# Nanobody variants against the ubiquitin-like domain of PI4K gamma 4

The target is the ubiquitin-like domain of Arabidopsis thaliana phosphatidylinositol 4-kinase gamma 4.

Target sequence: TIMIYLTLPGSVIPMRVLESDSIESVKLRIQSYRGFVVRNQKLVFGGRELARSNSNMRDYGVSEGNILHLVLKLSDLQ

Starting nanobody (VHH): EVQLLESGGGEVQPGGSLRLSCAASGFTFSDSIMSWYRQAPGKQREWVSTILIGGPAVYAESVKGRFTISRDNAKNTLYLQMSSLRAEDTAVYYCAKEIPINLFSVDGDIAYWGQGTLVTVKP

In silico complex, binder last:
Amino acid sequence: TIMIYLTLPGSVIPMRVLESDSIESVKLRIQSYRGFVVRNQKLVFGGRELARSNSNMRDYGVSEGNILHLVLKLSDLQ
Amino acid sequence: EVQLLESGGGEVQPGGSLRLSCAASGFTFSDSIMSWYRQAPGKQREWVSTILIGGPAVYAESVKGRFTISRDNAKNTLYLQMSSLRAEDTAVYYCAKEIPINLFSVDGDIAYWGQGTLVTVKP
Repeated sequence: TIMIYLTLPGSVIPMRVLESDSIESVKLRIQSYRGFVVRNQKLVFGGRELARSNSNMRDYGVSEGNILHLVLKLSDLQ
Repeated sequence: EVQLLESGGGEVQPGGSLRLSCAASGFTFSDSIMSWYRQAPGKQREWVSTILIGGPAVYAESVKGRFTISRDNAKNTLYLQMSSLRAEDTAVYYCAKEIPINLFSVDGDIAYWGQGTLVTVKP
């Protein structure tokens, strides 16, 4: 496993993942443990959204100790 | 058994400085993610700062530039250097050992907590 750090306004959430974990699987675990609904989660690494749900952490170059920004959508009226 | 003991709190004038310490035992301190939180009377606990494995630090916006988190792995001690203190910094400050997501915790706790140390910023 690798340790990554999810930053939000006013919080840091450390998380253990596999480099082979998909973006979808990571968001599901965040939902399970912290209650943030998957569709409201946006993960950002290096200024780039990790938007392809079936891609894995390694595909986006995420590795040990990396800091990701977790952006939570309040409402999407679009 | 994880044990965390904060010290260094006290009364200080606005604009003053304090250094908080947290003595840790019962775990491998150098492998841990350590944080400071604070709680003012009648308010929810608020995150202040986290020091990551390897030493990078992250701060709440309200304290950025005024507070510095640090650790001494040889002494198993976490520090918070506070400067330019304001009345709104008055709170009980807690040392915390973060529990990462994917530990199989029955209780779903986010951290192990110390007992706290009171910081009072007086006019």

The site centres on the target strand S11 to R16, with M3, Y5 and I67 on neighbouring strands and R29, I30, Y33 and R34 on a helix. Binder residues W47, T50 and V58 gather around target V12, while CDR3 spans the strand and helix.

Numbering is sequential along each chain rather than by an antibody scheme. Mutations are always in the binder, and each design is compared with the reference, the best sequence so far. All structures and effects on binding come from computational prediction, not measurement.

## 1. I101->T

In CDR3, I101 packs against target I13, M15 and Y33, and its backbone hydrogen-bonds to those of target P14 and R16. The threonine variant is predicted to bind far worse. It has no reliable placement, plausibly because a smaller, polar side chain covers this hydrophobic patch poorly.

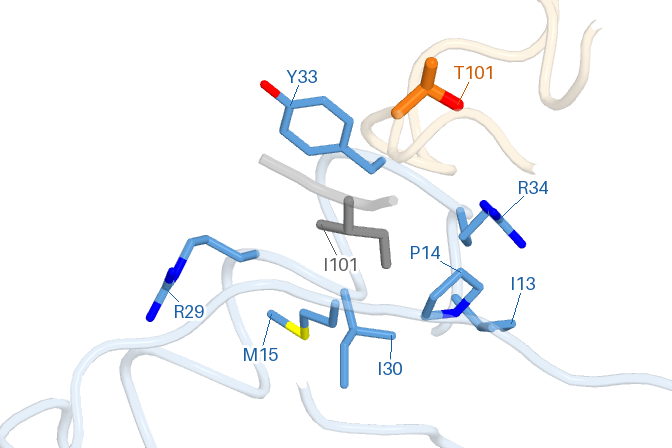
I101->T overlaid on the reference pose, with the old side chain gray, the new one orange and target residues, including I13, M15 and Y33, blue. Throughout, dashed lines are the polar contacts of just the one model drawn; the text goes by what most predictions agree on, which may be fewer bonds.

## 2. I101->F

Phenylalanine replaces the same isoleucine amid target I13, M15 and Y33. The modelled interaction gets much weaker, and no dependable binding geometry emerges. Hydrophobicity alone seems insufficient, as a flat ring may fit poorly where a branched chain sits.

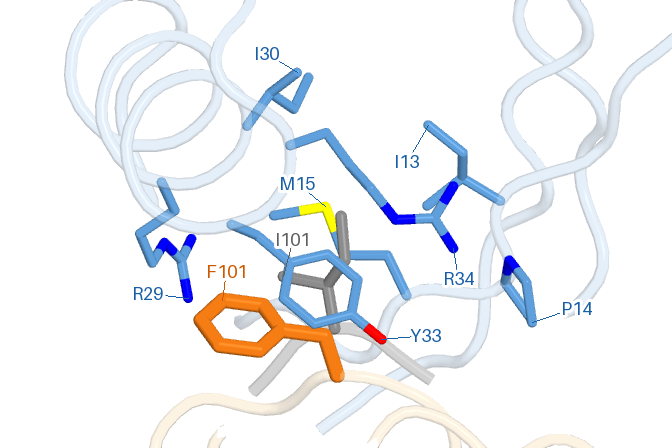
I101->F with target I13, M15 and Y33.

## 3. I33->V

Binder I33, in CDR1, touches target M3, Y5 and P14. With valine, the design is predicted to bind better and becomes the reference. V33 keeps the Y5 and P14 contacts and gives up M3. Trimming one carbon may let the surfaces settle together more easily.

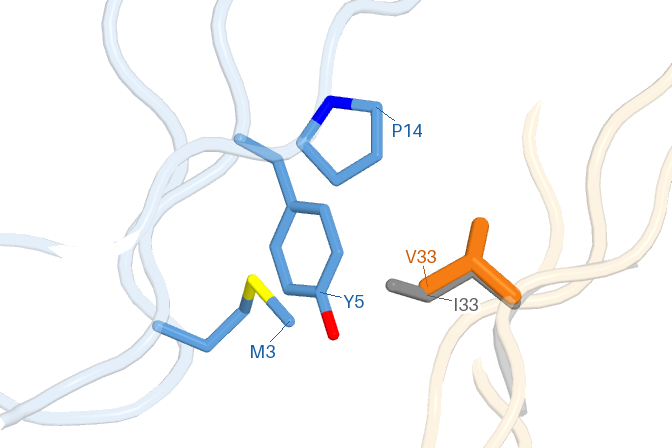
I33->V beside target M3, Y5 and P14.

## 4. L52->F/D107->N/I110->Y

L52 in CDR2 rests on target Y5 and I67. In CDR3, D107 grazes target S32 and Y33, and I110 lies against target R34. Predicted binding falls sharply, leaving the pose uncertain. Either new ring could crowd its site, but the three effects cannot be separated.

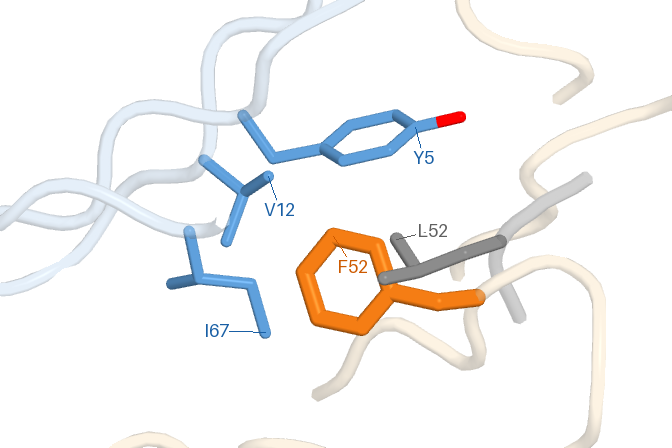
L52->F with target Y5, V12 and I67.

## 5. L52->F/I101->Y/L103->P

In the current reference, L52 meets target Y5 and I67, I101 covers target I13, M15, Y33 and R34, and L103 touches target T1. This combination is predicted to bind far worse. No trustworthy complex forms. A ring at 101 is a suspect given design 2, though the other mutations may contribute.

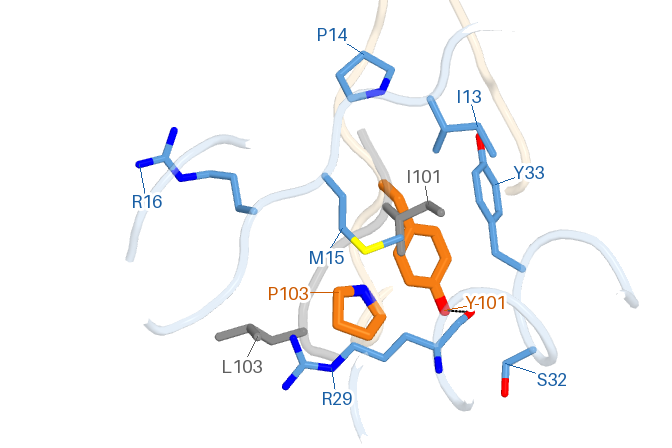
I101->Y/L103->P near target M15, R16 and Y33.

## 6. I101->G

Glycine removes the side chain that contacts target I13, M15, Y33 and R34. The modelled interaction becomes far weaker, with no settled pose. Glycine can still make backbone hydrogen bonds, so the likely costs are lost packing and a floppier loop.

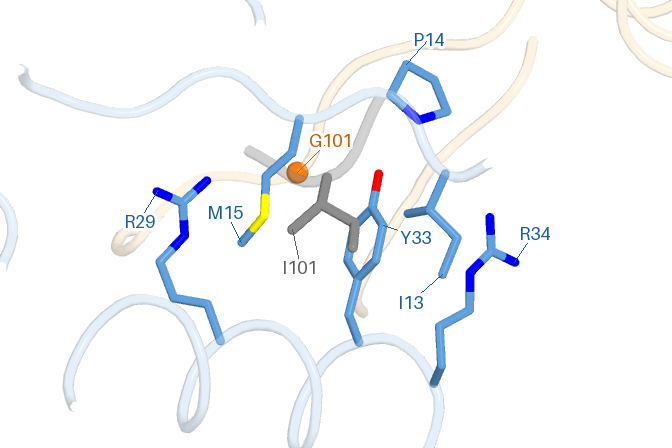
I101->G with target I13, M15, Y33 and R34.

## 7. I101->S

Serine puts a small hydroxyl group where isoleucine meets that same target patch. The design is predicted to bind much worse and cannot be placed with confidence. As with threonine, there is probably too little nonpolar surface to bridge strand and helix.

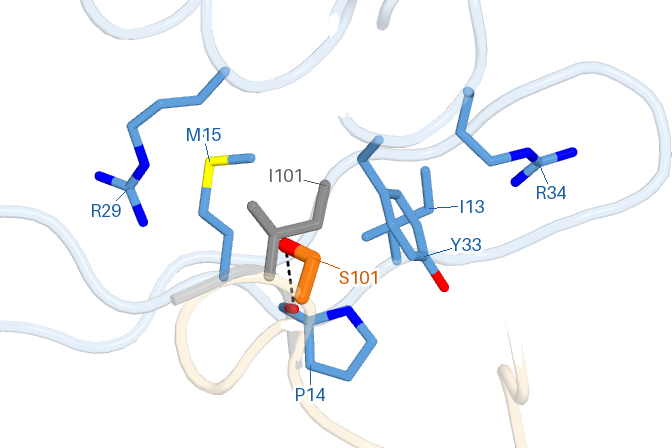
I101->S among target I13, M15, Y33 and R34.

## 8. L52->F/I99->D/I101->P

L52 contacts target Y5 and I67, I99 brushes target R34, and I101 pairs with the target backbone at P14 and R16. The result is a much weaker modelled interaction, with no credible pose. Proline lacks the amide hydrogen used in strand pairing, a plausible cause that is not tested alone.

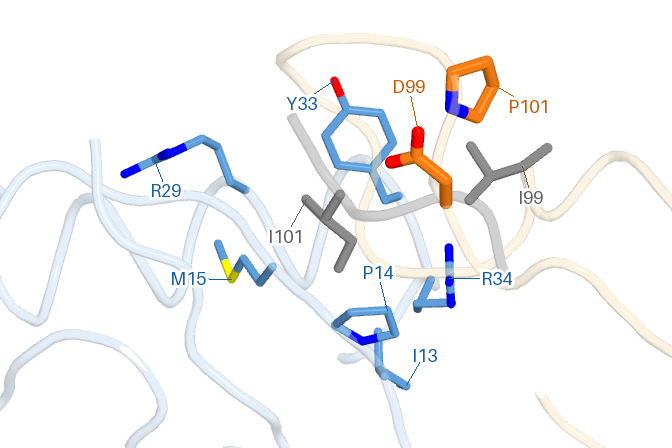
I99->D/I101->P overlaid on the reference pose, near target P14, M15 and R34.

## 9. I101->F/N102->G/F104->D

I101 sits between target strand and helix, N102 lightly touches target R16 and R29, and F104 has no consistent partner. The design is predicted to bind worse. F101 keeps the backbone bonds and meets target M15, R29 and Y33, but not I13 or R34. The loss is milder than in design 2, so the neighbouring mutations may help accommodate the ring, although the reference also differs.

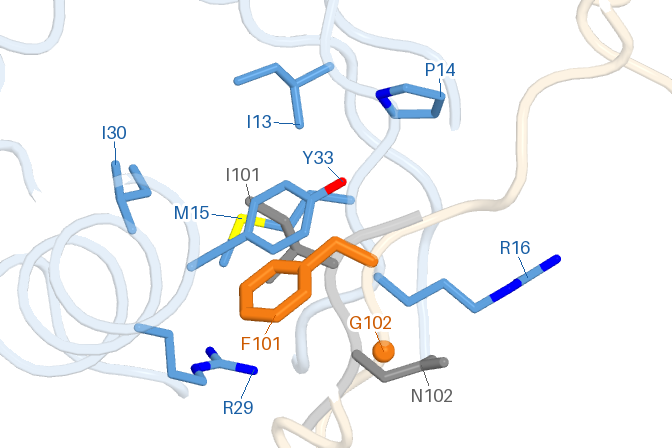
I101->F/N102->G with target M15, R16, R29 and Y33.

## 10. E98->Q/I101->S/L103->G

E98 leans on target P14, I101 on the patch around target M15, and L103 on target T1. Binding is predicted to be far worse, and the pose is unresolved. Serine at 101 causes a large loss by itself, so little can be learned about the other two mutations.

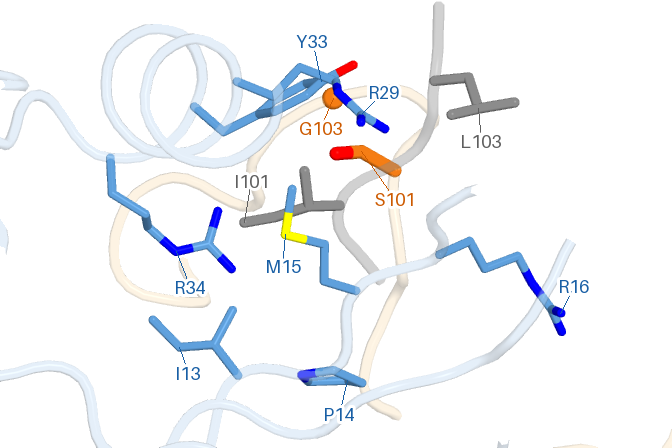
I101->S/L103->G overlaid on the reference pose, near target M15, R16 and Y33.

## 11. P56->Q

P56 in CDR2 makes no lasting contact with the target. Glutamine strengthens the modelled interaction and joins V33 in the reference. Q56 only grazes target I67, so its contacts do not explain the gain. Removing proline may relax the loop.

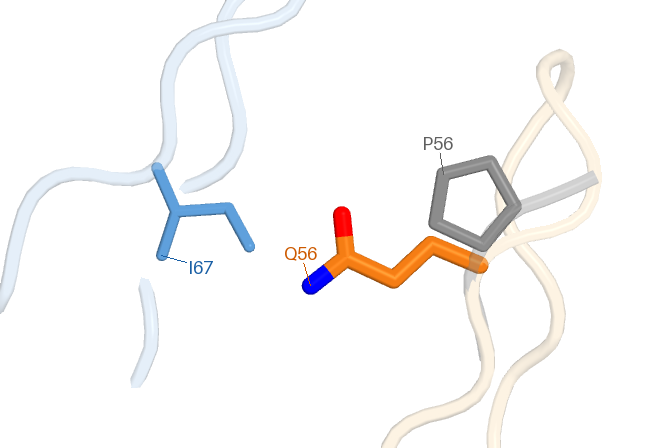
P56->Q beside target I67.

## 12. P100->Y

P100 in CDR3 lies against target M3 and P14. With tyrosine, the nanobody is predicted to bind far worse. No convincing pose remains. Proline probably offers a compact fit and also shapes the backbone so that binder I101 can pair with the target strand.

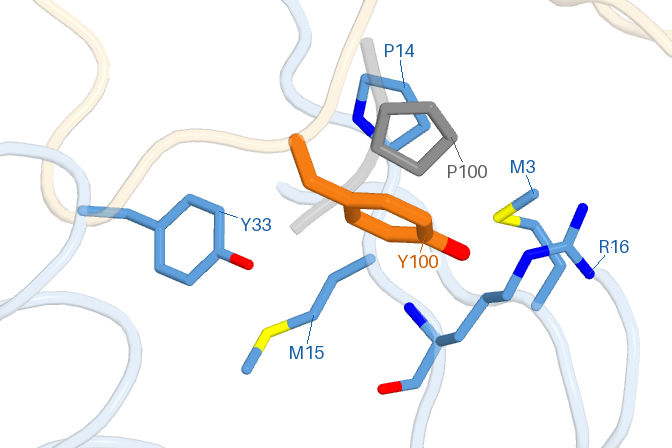
P100->Y overlaid on the reference pose, with target M3, P14 and R16.

## 13. I101->F/N102->G/L103->P

In this reference, I101 contacts target I13, M15, I30 and Y33, N102 hydrogen-bonds to target Y33, and L103 reaches target T1, V17 and L18. The modelled interaction weakens greatly. F101 retains the backbone bonds but loses I13 and I30, while G102 and P103 only skim the surface. Poorer packing along the loop is the likely cause.

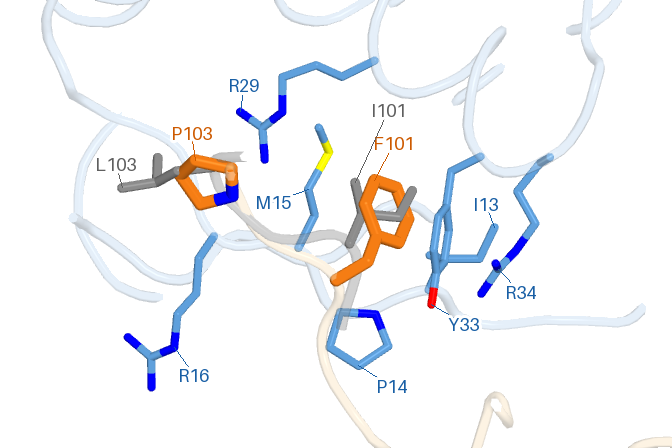
I101->F/L103->P near target M15, R16, R29 and Y33.

## 14. E98->Y/P100->L/L103->N

E98 and P100 share target P14, P100 also meets target M3, and L103 touches target T1, V17 and L18. This design is predicted to bind much worse. The pose shifts: Y98 hydrogen-bonds to the target V12 backbone, and binder F104 moves onto target M15 and Y33. Binder I101 loses its packing with target I13 and M15 and its backbone bond to P14, which the new contacts apparently cannot replace.

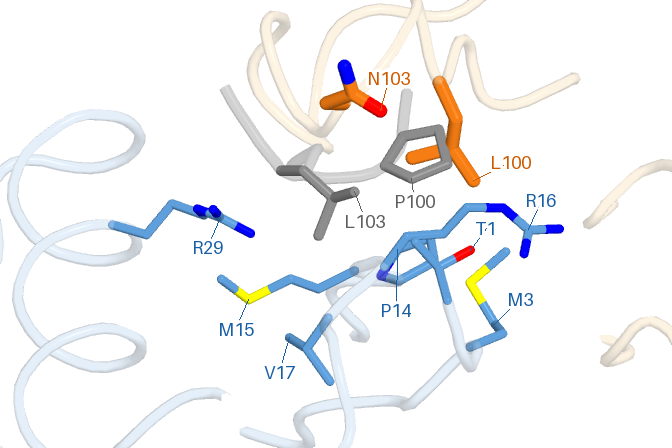
P100->L/L103->N with target T1, M3, P14 and V17.

## 15. L103->F

Phenylalanine replaces the leucine lying against target T1, V17 and L18. Predicted binding is about the same, and the reference keeps leucine. F103 holds T1 and L18 and trades V17 for target R29, which suggests room for different shapes here.

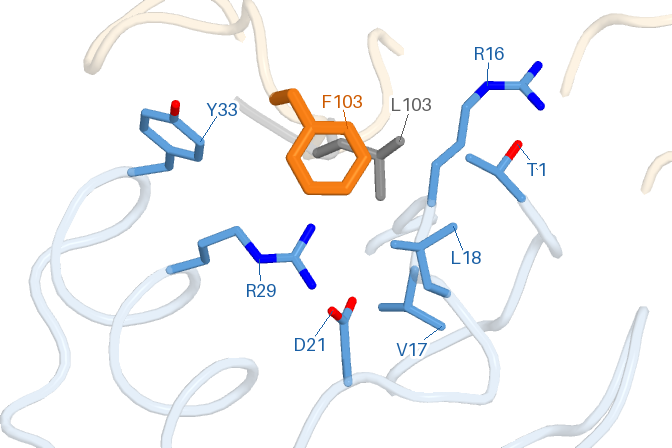
L103->F among target T1, V17, L18 and R29.

## 16. L103->G/F104->D/S105->G

L103 contacts target T1, V17 and L18, while F104 and S105 just brush target Y33. The modelled interaction gets stronger, and all three mutations enter the reference. The leucine packing is gone, but the G103 backbone hydrogen-bonds to target Y33, and D104 and G105 remain marginal contacts. A more pliable turn with less exposed hydrophobic surface may help, though no single mutation can be credited.

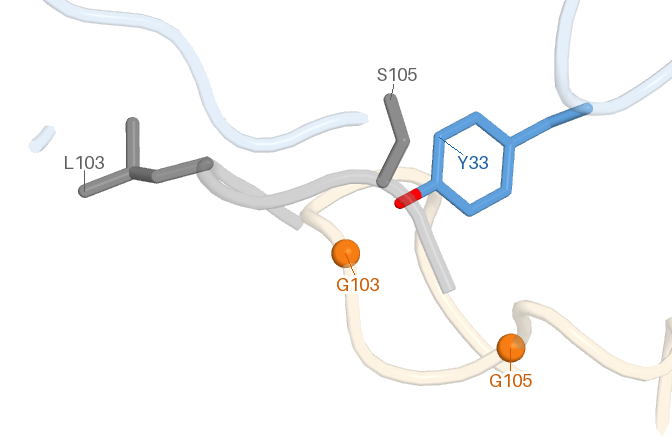
L103->G/S105->G beside target Y33, with the earlier binder overlaid on the variant's pose.

## 17. I101->Q

I101 now packs against target I13, M15, I30, Y33 and R34. The glutamine variant is predicted to bind far worse. Q101 keeps the backbone pairing and adds a hydrogen bond to target R29, but its packing shrinks to M15 and Y33, and binder I110 loses target R34. A polar bond seems a poor exchange for that nonpolar contact.

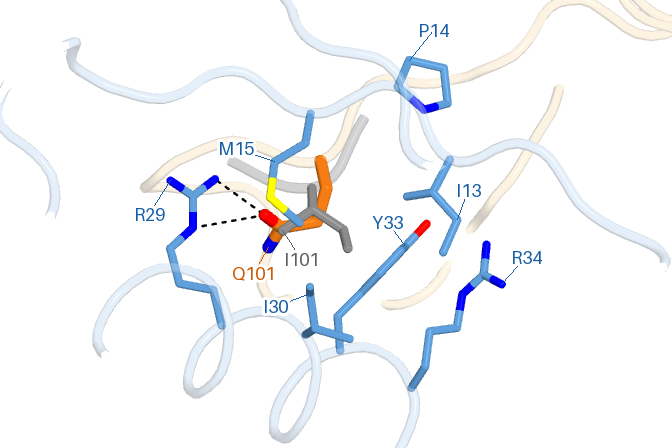
I101->Q with target M15, R29, Y33 and R34.

## 18. Q56->N/I101->L/V106->I

Q56 grazes target I67, I101 fills the patch between strand and helix, and V106 lightly touches target Y33. The modelled interaction is much weaker. L101 reaches the same side chains as isoleucine but loses the backbone bond to target R16. N56 and I106 have no stable contacts, and binder I110 leaves target R34. Leucine's different branching may disturb strand pairing, although its effect is not isolated.

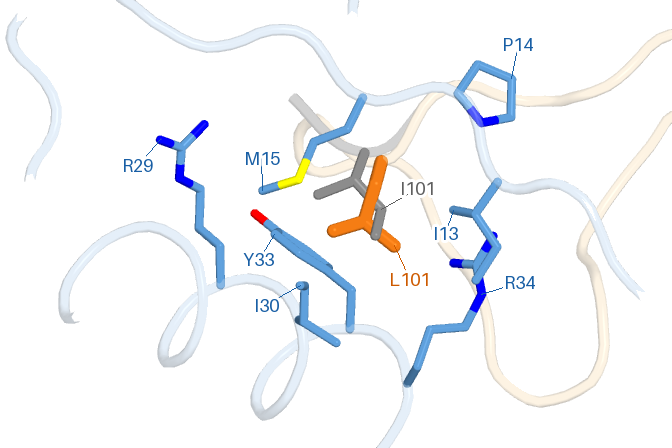
I101->L among target I13, M15, I30, Y33 and R34.

## The resulting nanobody

Design 16 is the best overall, carrying I33->V/P56->Q/L103->G/F104->D/S105->G. It is predicted to bind far better than the start, with moderate confidence in the modelled interface.

Final sequence: EVQLLESGGGEVQPGGSLRLSCAASGFTFSDSVMSWYRQAPGKQREWVSTILIGGQAVYAESVKGRFTISRDNAKNTLYLQMSSLRAEDTAVYYCAKEIPINGDGVDGDIAYWGQGTLVTVKP

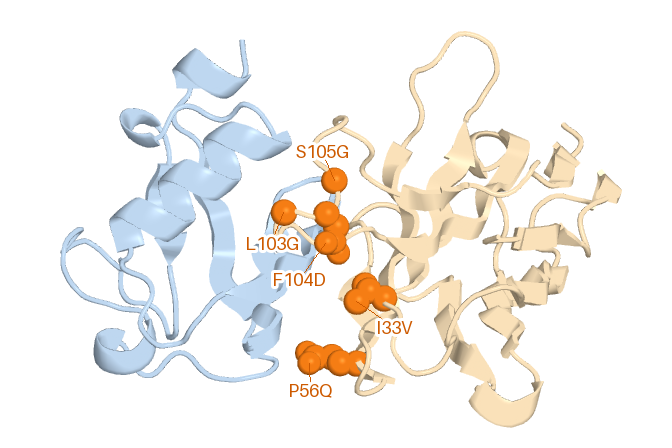
The final complex, with the target pale blue, the binder pale orange and side chains that differ from the start as orange spheres.

## What this target wants from a binder

Above all, the predictions favor isoleucine at binder position 101, with its backbone paired to target P14 and R16 and its side chain against I13, M15, I30, Y33 and R34. Every design that replaces it is predicted to bind worse. They also favor proline at 100 and a compact valine at 33, both against target P14.

Elsewhere, binder W47, T50 and V58 surround target V12, and E98 meets target P14. Aliphatic L52 covers target Y5 and I67, and I110 rests on target R34. None of these positions is varied alone, so their preferences are less certain.

The predictions leave more freedom at the edges, favoring glutamine at 56 and glycine, aspartate and glycine together at 103 to 105. They argue against small, polar or aromatic residues at 101, a bulky ring at 100, and new contacts gained by pulling I101 off the target strand.